# An antibody Fv against Dictyostelium protein DDB_G0275933

The starting design was an antibody Fv modeled against a loop and the neighboring helices of DDB_G0275933, an uncharacterized protein from Dictyostelium discoideum. All structures and effects on binding described here were computed, and none was tested by experiment.

Target sequence: MSKPRQSTLDPEDKKYLEIPDSEVVLPAAVDSYLRQKLKDQSLKECSSHVAAFADCSKDKYISVVWECRELQQLMKNCLVEYTTSERLIGMKREWVDASKKRIYEKRLQKELESKEPTPKK

Starting design: VH: EVQLVQSGAEVKKPGASVKVSCKASGYSSDRSSVHWVRQAPGQGLEWIGGIYDYIDLIKYRRKFQGRVTMTADTSTSTVYMELSSLRSEDTAVYYCTRDGEDDYYENLAYWGQGTLVTVSS VL: DVQVTQSPSSLSASVGDRVTITCRSSQSLLDEFNKNQVSWYLHKPGKAPQLLIYGASNRASGVPDRFSGSGSGTDFTLTISSLQPEDFATYYCLQFSPDPNTFGQGTKVEIK

Structure prediction before any mutation:
Amino acid sequence: MSKPRQSTLDPEDKKYLEIPDSEVVLPAAVDSYLRQKLKDQSLKECSSHVAAFADCSKDKYISVVWECRELQQLMKNCLVEYTTSERLIGMKREWVDASKKRIYEKRLQKELESKEPTPKK
Amino acid sequence: EVQLVQSGAEVKKPGASVKVSCKASGYSSDRSSVHWVRQAPGQGLEWIGGIYDYIDLIKYRRKFQGRVTMTADTSTSTVYMELSSLRSEDTAVYYCTRDGEDDYYENLAYWGQGTLVTVSS
Amino acid sequence: DVQVTQSPSSLSASVGDRVTITCRSSQSLLDEFNKNQVSWYLHKPGKAPQLLIYGASNRASGVPDRFSGSGSGTDFTLTISSLQPEDFATYYCLQFSPDPNTFGQGTKVEIK
């Protein structure tokens, strides 16, 4: 599998954003992937809360539900506050805009190929 | 032109494994997916799973989860499907297929020639 | 998993007939951009499947004008306006969704 191709588009050229969202595919598998990626990011963002709960629960048996309840709740609140629909929408926007850039570059390349003269001998 | 060439027919005993290869040529997109589809005698087409290599995602239909492994070798442009713990009902023609590089809609435009796998005692 | 059910399971028709095949999904197949991620395939014994229609209504390259697709959401239709000898085959719809992809059970079109 090849690595993602770097864009050769001028960074100042934002014309690709004029492409309507309806002209871009967001594959169903990518939706699933982005949801999982968001979950993974939340675990990283909330890692201090995860660690605090894990440390509290260390060497505890029945009492973990009781003694670590507040730390567990802080961890859960952090994860819930991070995994918002607004963040998922943002990740999907980034994917769609990158796709628009790729489509735009294909269209420019096709236009250049159709206008180039046949080389003379 | 895009071509998908699969490995040859296989005869296996119940309990064995089979690994079918699919080599692509003429394919240039860095945002494609490869899927495996089978048809048992007298039955319809059945989607087995797919590789979305641009996001490192592999997705299997639930009934095959645990028995199927799909892998890719980027250096040879070859994808593999391995099915283990074979049963007589796994006798089928196995197809690899690739999306048509459409920026607007998901589809399966390119198909391999099929590989007959026969499972008999 | 999202399930798709085709109707009828088989039919007999003559050359020149109009043929209509339906595909019904257990869930809407509109994506976030109001695009129906449904495709139709033709399959003959001994040959690989062939893409006919994608996005519910778009004819694939090289597919004759007699093939058309319609529908939205949960109900989709493939129409062959004037059946030709090469059209006797089995037809399948395929859904793409966040669930695993699934084919309909197929519709066999036989010569009358």

Residues are numbered sequentially along each chain. In CDR-H2, heavy-chain Y52, Y54, I55 and L57 covered a patch formed by target A29, V30, Y33 and W95. CDR-H3 followed the target loop, with heavy-chain D103 pairing backbones with target V25 and heavy-chain E106 hydrogen bonding to the backbone of target A28. Heavy-chain R31 lay against target W95 and R102. CDR-L1 reached the target loop and target K92, while light-chain P98 rested on target A28.

## CDR-H1, CDR-H2 and the target helices

Heavy-chain L57Y scored above the starting design and became the running best. Leucine had touched only target A29, whereas tyrosine also reached S32 and Y33. The larger ring probably helped by covering more of this helix.

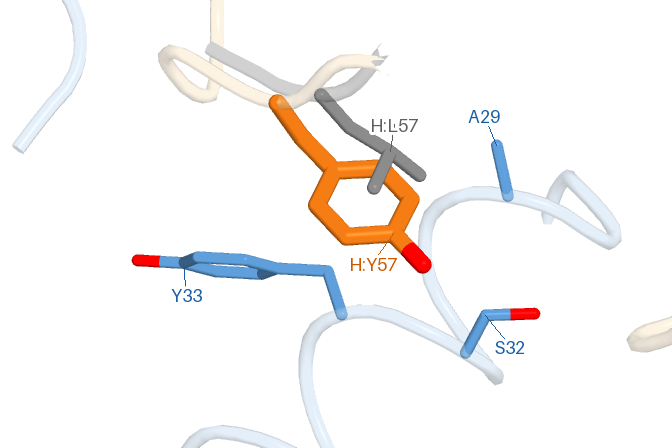
Heavy-chain L57Y beside target A29, S32 and Y33, with the old side chain gray, the new one orange and target residues blue. Dashes in these pictures mark polar contacts in a single prediction; the text counts only contacts that most of the models share.

Heavy-chain Y54V+I55F scored far below the running best. The original residues had packed against target V30, Y33 and W95, and the variant could not be placed reliably. Shrinking one side chain while enlarging its neighbor may have spoiled a close hydrophobic fit.

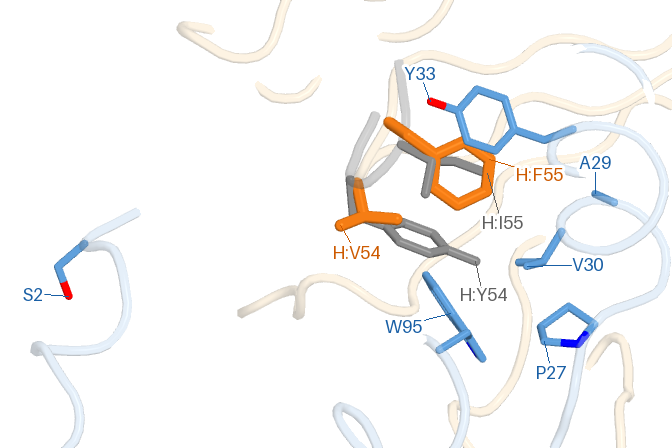
Heavy-chain Y54V+I55F near target V30, Y33 and W95.

Heavy-chain R31N+Y57L+Y104L was inferior by the score. It replaced side chains that had engaged target W95, S99 and R102 (position 31), A29, S32 and Y33 (position 57), and E23 and R107 (position 104). No dependable pose emerged, and the loss could not be assigned to one mutation.

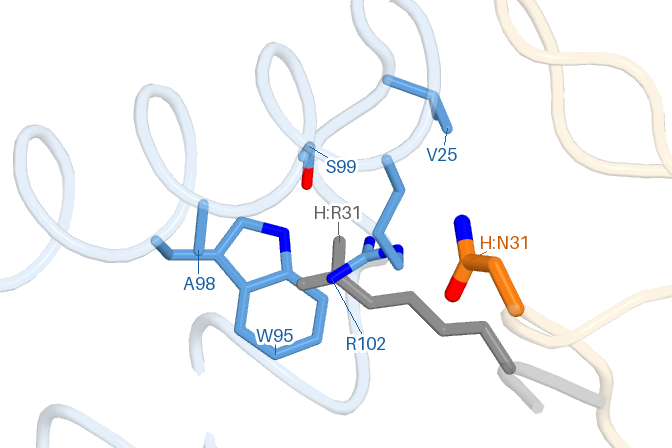
Heavy-chain R31N near target W95, S99 and R102.

Heavy-chain R31Y scored below the running best. Although arginine sat near the like charge of target R102, it had offered packing and a hydrogen bond to target S99. The model gave no trustworthy placement to show what tyrosine did instead.

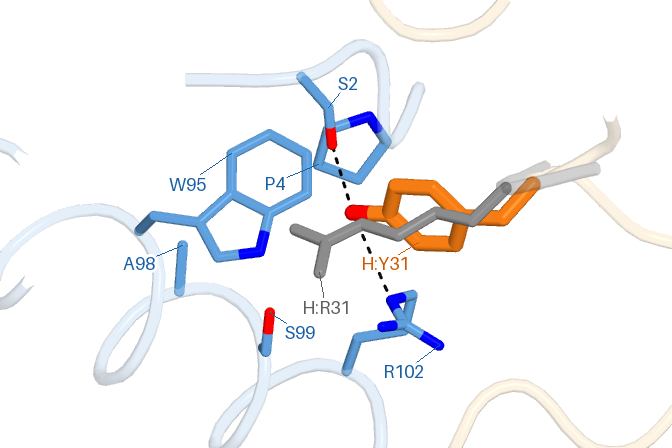
Heavy-chain R31Y near target W95, A98, S99 and R102.

Heavy-chain D30E+Y54T with light-chain F96Y was probably inferior by the score. The acid at heavy-chain position 30 switched its salt bridge from target R102 to R5, and threonine gave up the packing against target W95. Either ring at light-chain position 96 only grazed target A28.

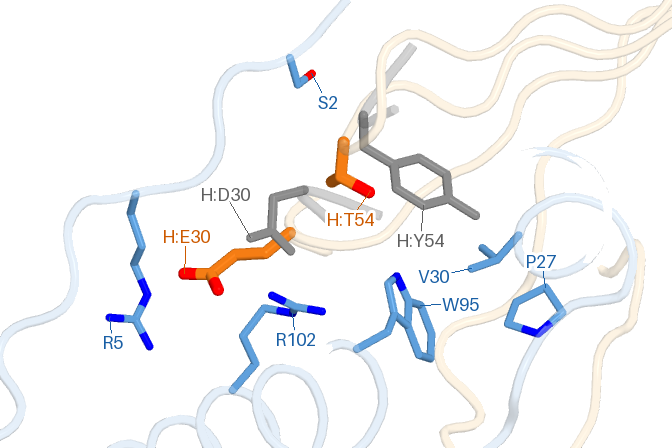
Heavy-chain D30E+Y54T with target R5, W95 and R102.

## CDR-L3 and the contacts around target R102

Light-chain P98L scored about level with the running best and was not kept. Proline had packed against target D31 and hydrogen bonded through its backbone to target S32, while leucine merely brushed target A28. The Fv shifted, and new contacts, including a salt bridge from heavy-chain D30 to target K106, may have offset the losses.

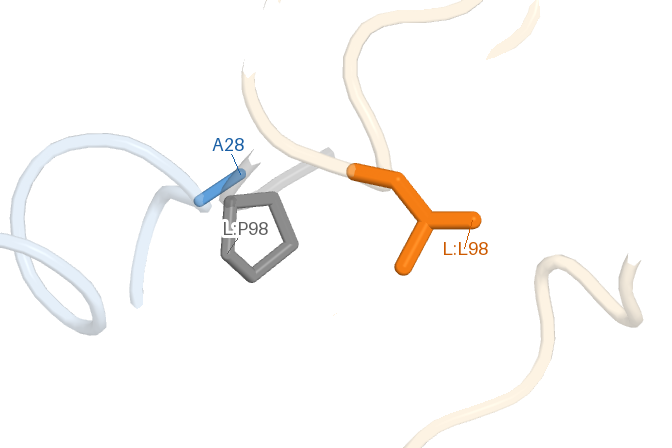
Light-chain P98L near target A28, with the old binder laid onto the new pose.

Heavy-chain R31N+Y57L was far inferior by the score. It removed both the arginine that bonded to target S99 and the ring that covered target S32 and Y33, and no reliable pose remained. The earlier variant that also carried heavy-chain Y104L had fallen less, hinting that leucine there softened the loss.

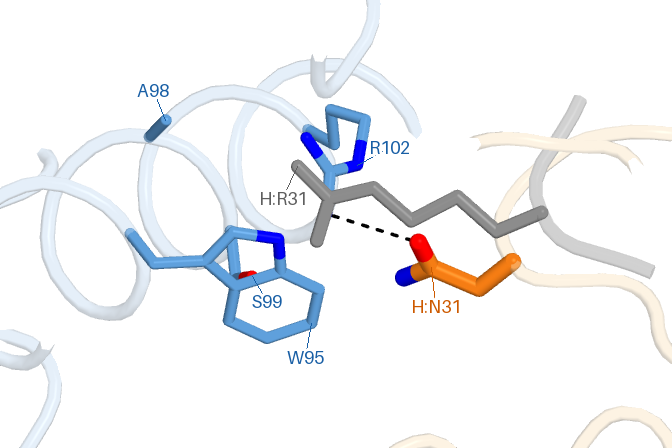
Heavy-chain R31N beside target W95, A98, S99 and R102.

Heavy-chain D103Y with light-chain P98Y left the score about unchanged, so the running best stood. Heavy-chain Y103 kept the backbone pairing with target V25 and traded salt bridges to target R102 and K106 for packing and a hydrogen bond to K106. Light-chain Y98 lost proline's contacts with target D31 and S32. Gains and losses may have balanced.

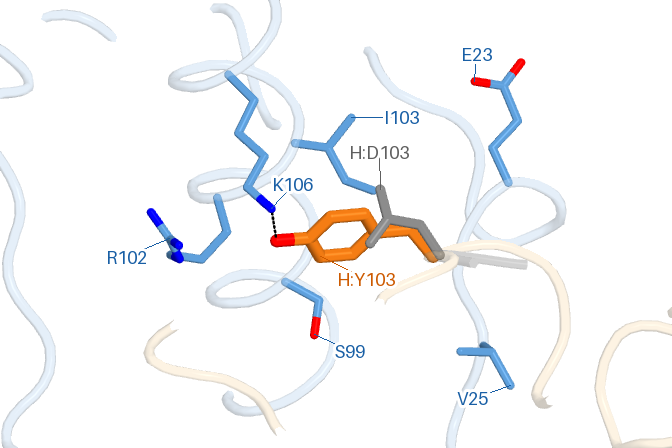
Heavy-chain D103Y with target V25, R102, I103 and K106.

Heavy-chain R31Y with light-chain N34T scored above the running best, and both mutations were carried forward. Tyrosine packed against and hydrogen bonded to target R102, removing the close approach of like charges. Threonine lightly touched target L26 and D31, where asparagine had made no lasting contact. Elsewhere, heavy-chain Y57 gained a hydrogen bond to target S32, and light-chain D31 a salt bridge to target K92. Because R31Y alone had scored lower, the gain depended on N34T, either by itself or through the combination.

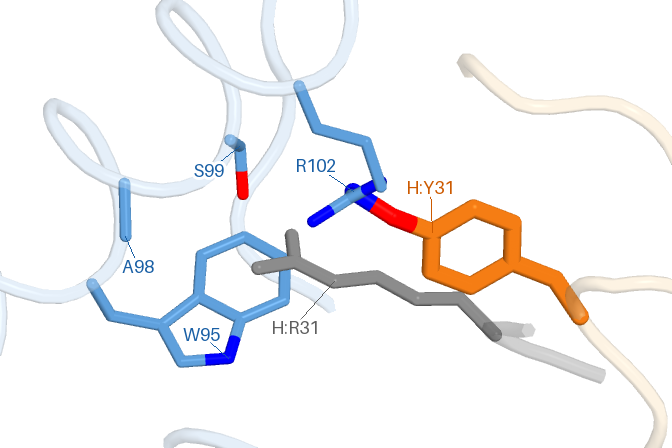
Heavy-chain R31Y beside target W95, S99 and R102.

## CDR-H3, CDR-L1 and the target loop

Heavy-chain S32F+Y105E with light-chain Q37E scored below the running best. Heavy-chain Y105 had packed against target V25, which glutamate scarcely reached, and the other new side chains made no stable contact. The pose shifted, pulling heavy-chain I55 off target V30. A charged group was plausibly a poor partner for the nonpolar valine.

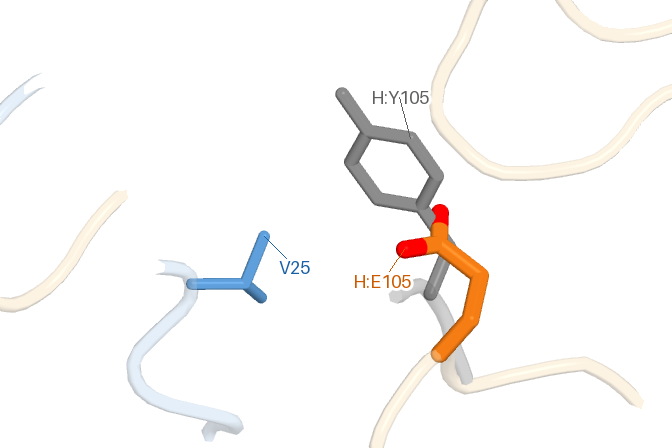
Heavy-chain Y105E near target V25, with the old binder laid onto the new pose.

Heavy-chain Y57L+A109K with light-chain F33Y proved far inferior by the score and yielded no credible pose. Light-chain F33 had nestled among target L26, I89, K92, R93 and V96, where an added hydroxyl might be hard to bury. However, the ring at heavy-chain position 57 was also lost and a charge was added at the noncontacting position 109, so the cause remained open.

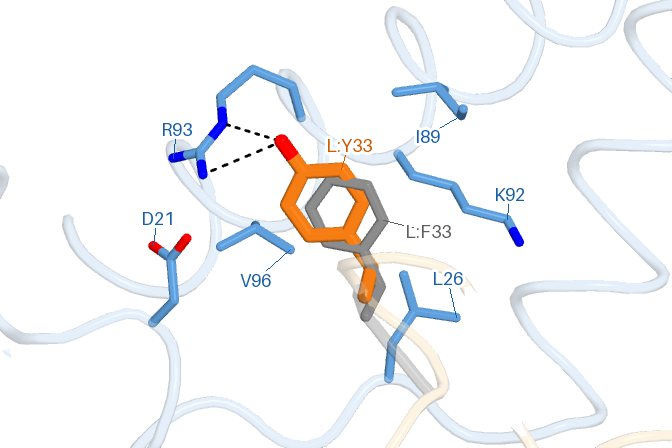
Light-chain F33Y among target L26, I89, K92, R93 and V96.

Heavy-chain D99N+Y104L with light-chain Q37E scored slightly above the running best and replaced it. Leucine only skimmed target V24 and V25, where tyrosine had packed against E23 and V25, and contacts at the other mutated positions were unchanged. Heavy-chain E106 gained a hydrogen bond to the backbone of target A29, suggesting an indirect benefit that could not be credited to one mutation.

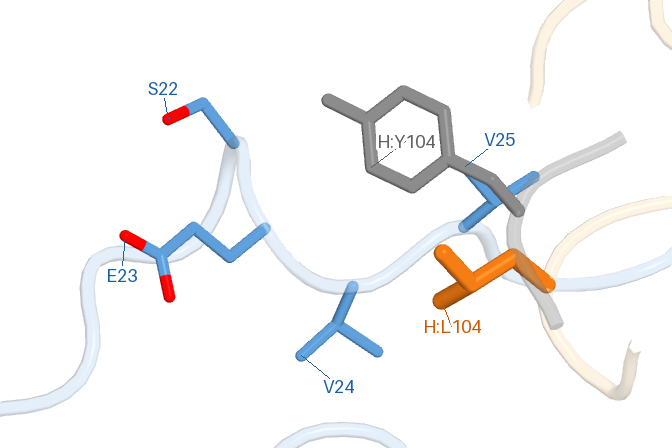
Heavy-chain Y104L along target S22, E23, V24 and V25.

## The helix beginning at target A28 and its surroundings

Heavy-chain Y57T+E106T was inferior by the score. The short threonines gave up the hydrogen bonds to target S32 and to the backbone of target A28 and A29, keeping only glancing contact with target Y33 and P27. Light-chain P98 also lost its hold on target D31 and S32.

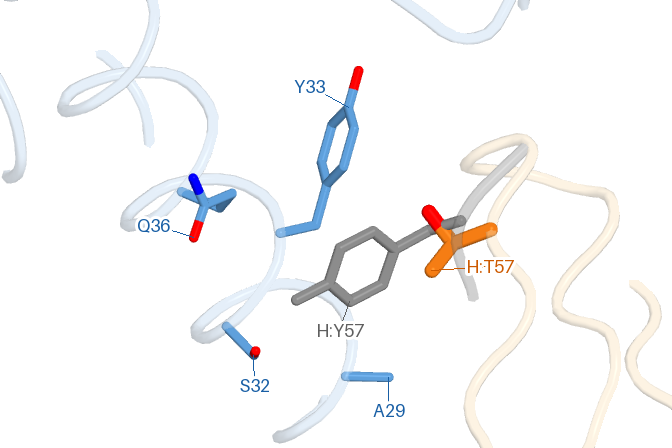
Heavy-chain Y57T beside target A29, S32, Y33 and Q36.

Light-chain P98A scored below the running best. Alanine lost the contacts with target D31 and S32, and the hydrogen bonds from heavy-chain Y57 to target S32 and heavy-chain E106 to target A28 went too. Proline may have steadied these neighbors, although leucine and tyrosine variants had scored level in an earlier background.

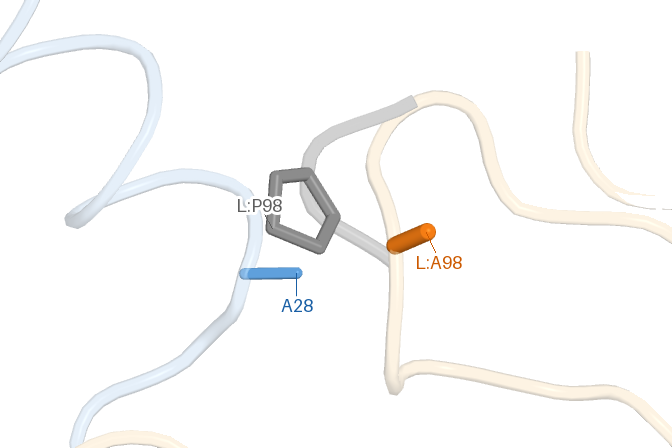
Light-chain P98A near target A28, with the old binder laid onto the new pose.

With heavy-chain E106L, the design scored below the running best. Glutamate had packed against target P27 and bonded to the backbone of A28 and A29, whereas leucine made no persistent contact and the Fv shifted. Backbone NH groups in a helix's first turn lack partners within the helix, so the carboxylate probably capped them as leucine could not.

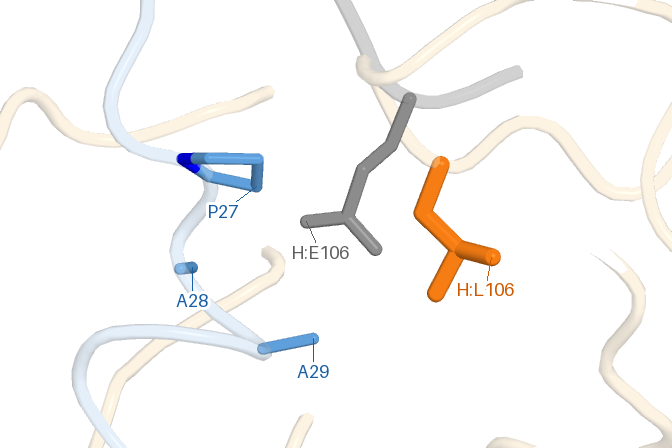
Heavy-chain E106L at target P27, A28 and A29.

Heavy-chain N107Q with light-chain L29F+P100S was inferior by the score. None of these positions held the target before or after, so direct contacts did not explain the result. Heavy-chain Y54 and Y105 lost their packing against target V30 and V25, respectively, perhaps through altered loop shapes.

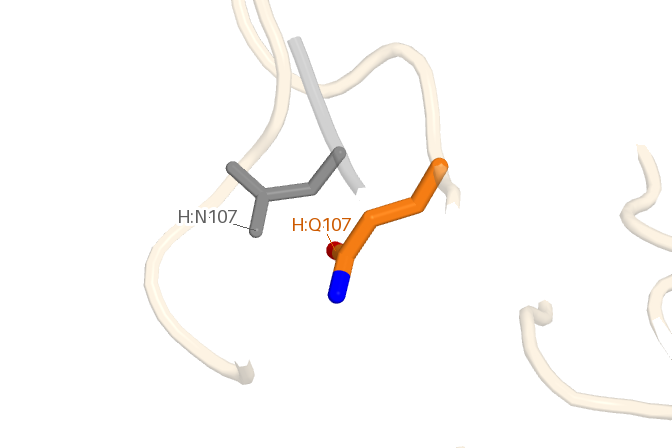
Heavy-chain N107Q, with no target residue close enough to be drawn.

Heavy-chain Y54N+Y57S with light-chain E37W scored far below the running best. Small polar residues replaced rings that had covered target V30, S32, Y33 and Q36, while a bulky tryptophan entered a position bordering the target loop. Lost packing or crowding could have contributed, but the pose was too uncertain to tell.

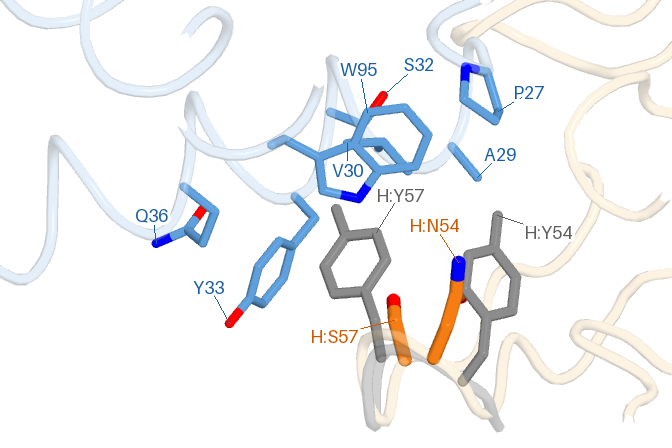
Heavy-chain Y54N+Y57S near target V30, S32, Y33 and Q36.

Heavy-chain Y57L alone was far inferior by the score. Tyrosine had hydrogen bonded to target S32 and packed against S32, Y33 and Q36, whereas leucine only grazed A29. Heavy-chain E106 and light-chain P98 also lost contacts with this helix, suggesting that the ring helped seat neighboring loops.

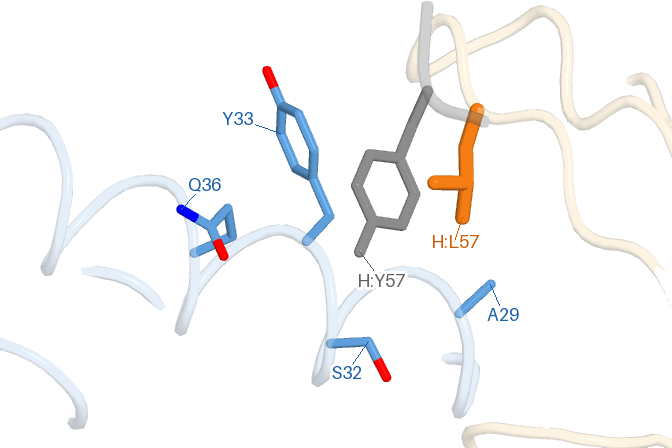
Heavy-chain Y57L beside target A29, S32, Y33 and Q36.

## CDR-H3 beside target R102 and K106

Heavy-chain D103T scored slightly above the running best and was kept. Aspartate had formed salt bridges with target R102 and K106, while threonine made no lasting contact. The contacts did not explain the gain, but these salt bridges were evidently dispensable in the model.

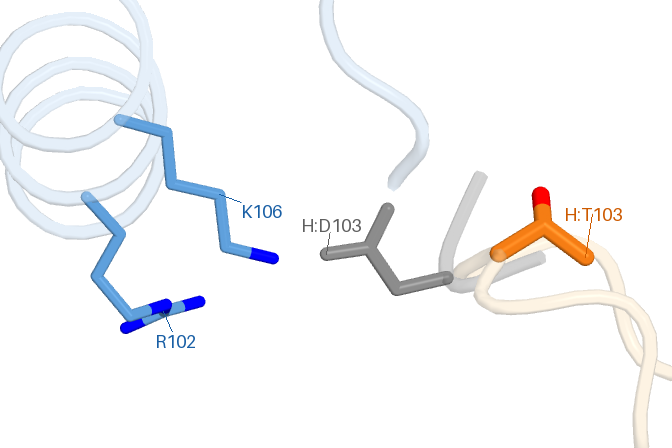
Heavy-chain D103T near target R102 and K106.

## The whole interface

This variant was the overall best and scored far above the starting design, with moderate confidence in its predicted interface. It carried heavy-chain R31Y+L57Y+D99N+D103T+Y104L and light-chain N34T+Q37E.

Final design: VH: EVQLVQSGAEVKKPGASVKVSCKASGYSSDYSSVHWVRQAPGQGLEWIGGIYDYIDYIKYRRKFQGRVTMTADTSTSTVYMELSSLRSEDTAVYYCTRNGEDTLYENLAYWGQGTLVTVSS VL: DVQVTQSPSSLSASVGDRVTITCRSSQSLLDEFTKNEVSWYLHKPGKAPQLLIYGASNRASGVPDRFSGSGSGTDFTLTISSLQPEDFATYYCLQFSPDPNTFGQGTKVEIK

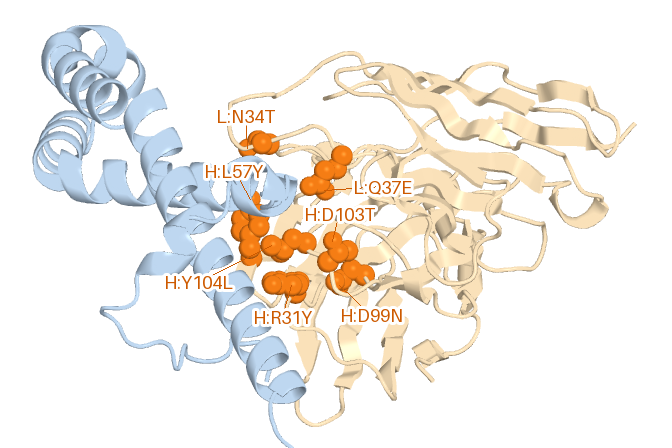
The final complex, with the target pale blue, the binder pale orange and side chains that differ from the start shown as orange spheres.

The predictions favored a binder that gripped the helix beginning at target A28. The clearest preferences were tyrosine at heavy-chain position 57, against target S32 and Y33, and glutamate at heavy-chain position 106, bonded to the helix's exposed backbone. Aromatic and aliphatic side chains at heavy-chain Y52, Y54 and I55 covered target A29, V30 and Y33, while light-chain P98 held target D31 and S32.

Around this center, the final model placed heavy-chain L104 against target V25, P27 and W95, heavy-chain Y105 against target V25, and light-chain F33 among target L26, I89 and V96. Polar contacts joined light-chain T34 to target D31 and K92, light-chain D31 to target K92, and heavy-chain D30 to target K106. Tyrosine at heavy-chain position 31 was favored only alongside light-chain T34.

The predictions argued against smaller residues at heavy-chain position 57, loss of the carboxylate at heavy-chain position 106, and alanine at light-chain position 98. Replacing heavy-chain Y54, I55 or Y105, or light-chain F33, also looked unfavorable, though that evidence came only from combined mutations.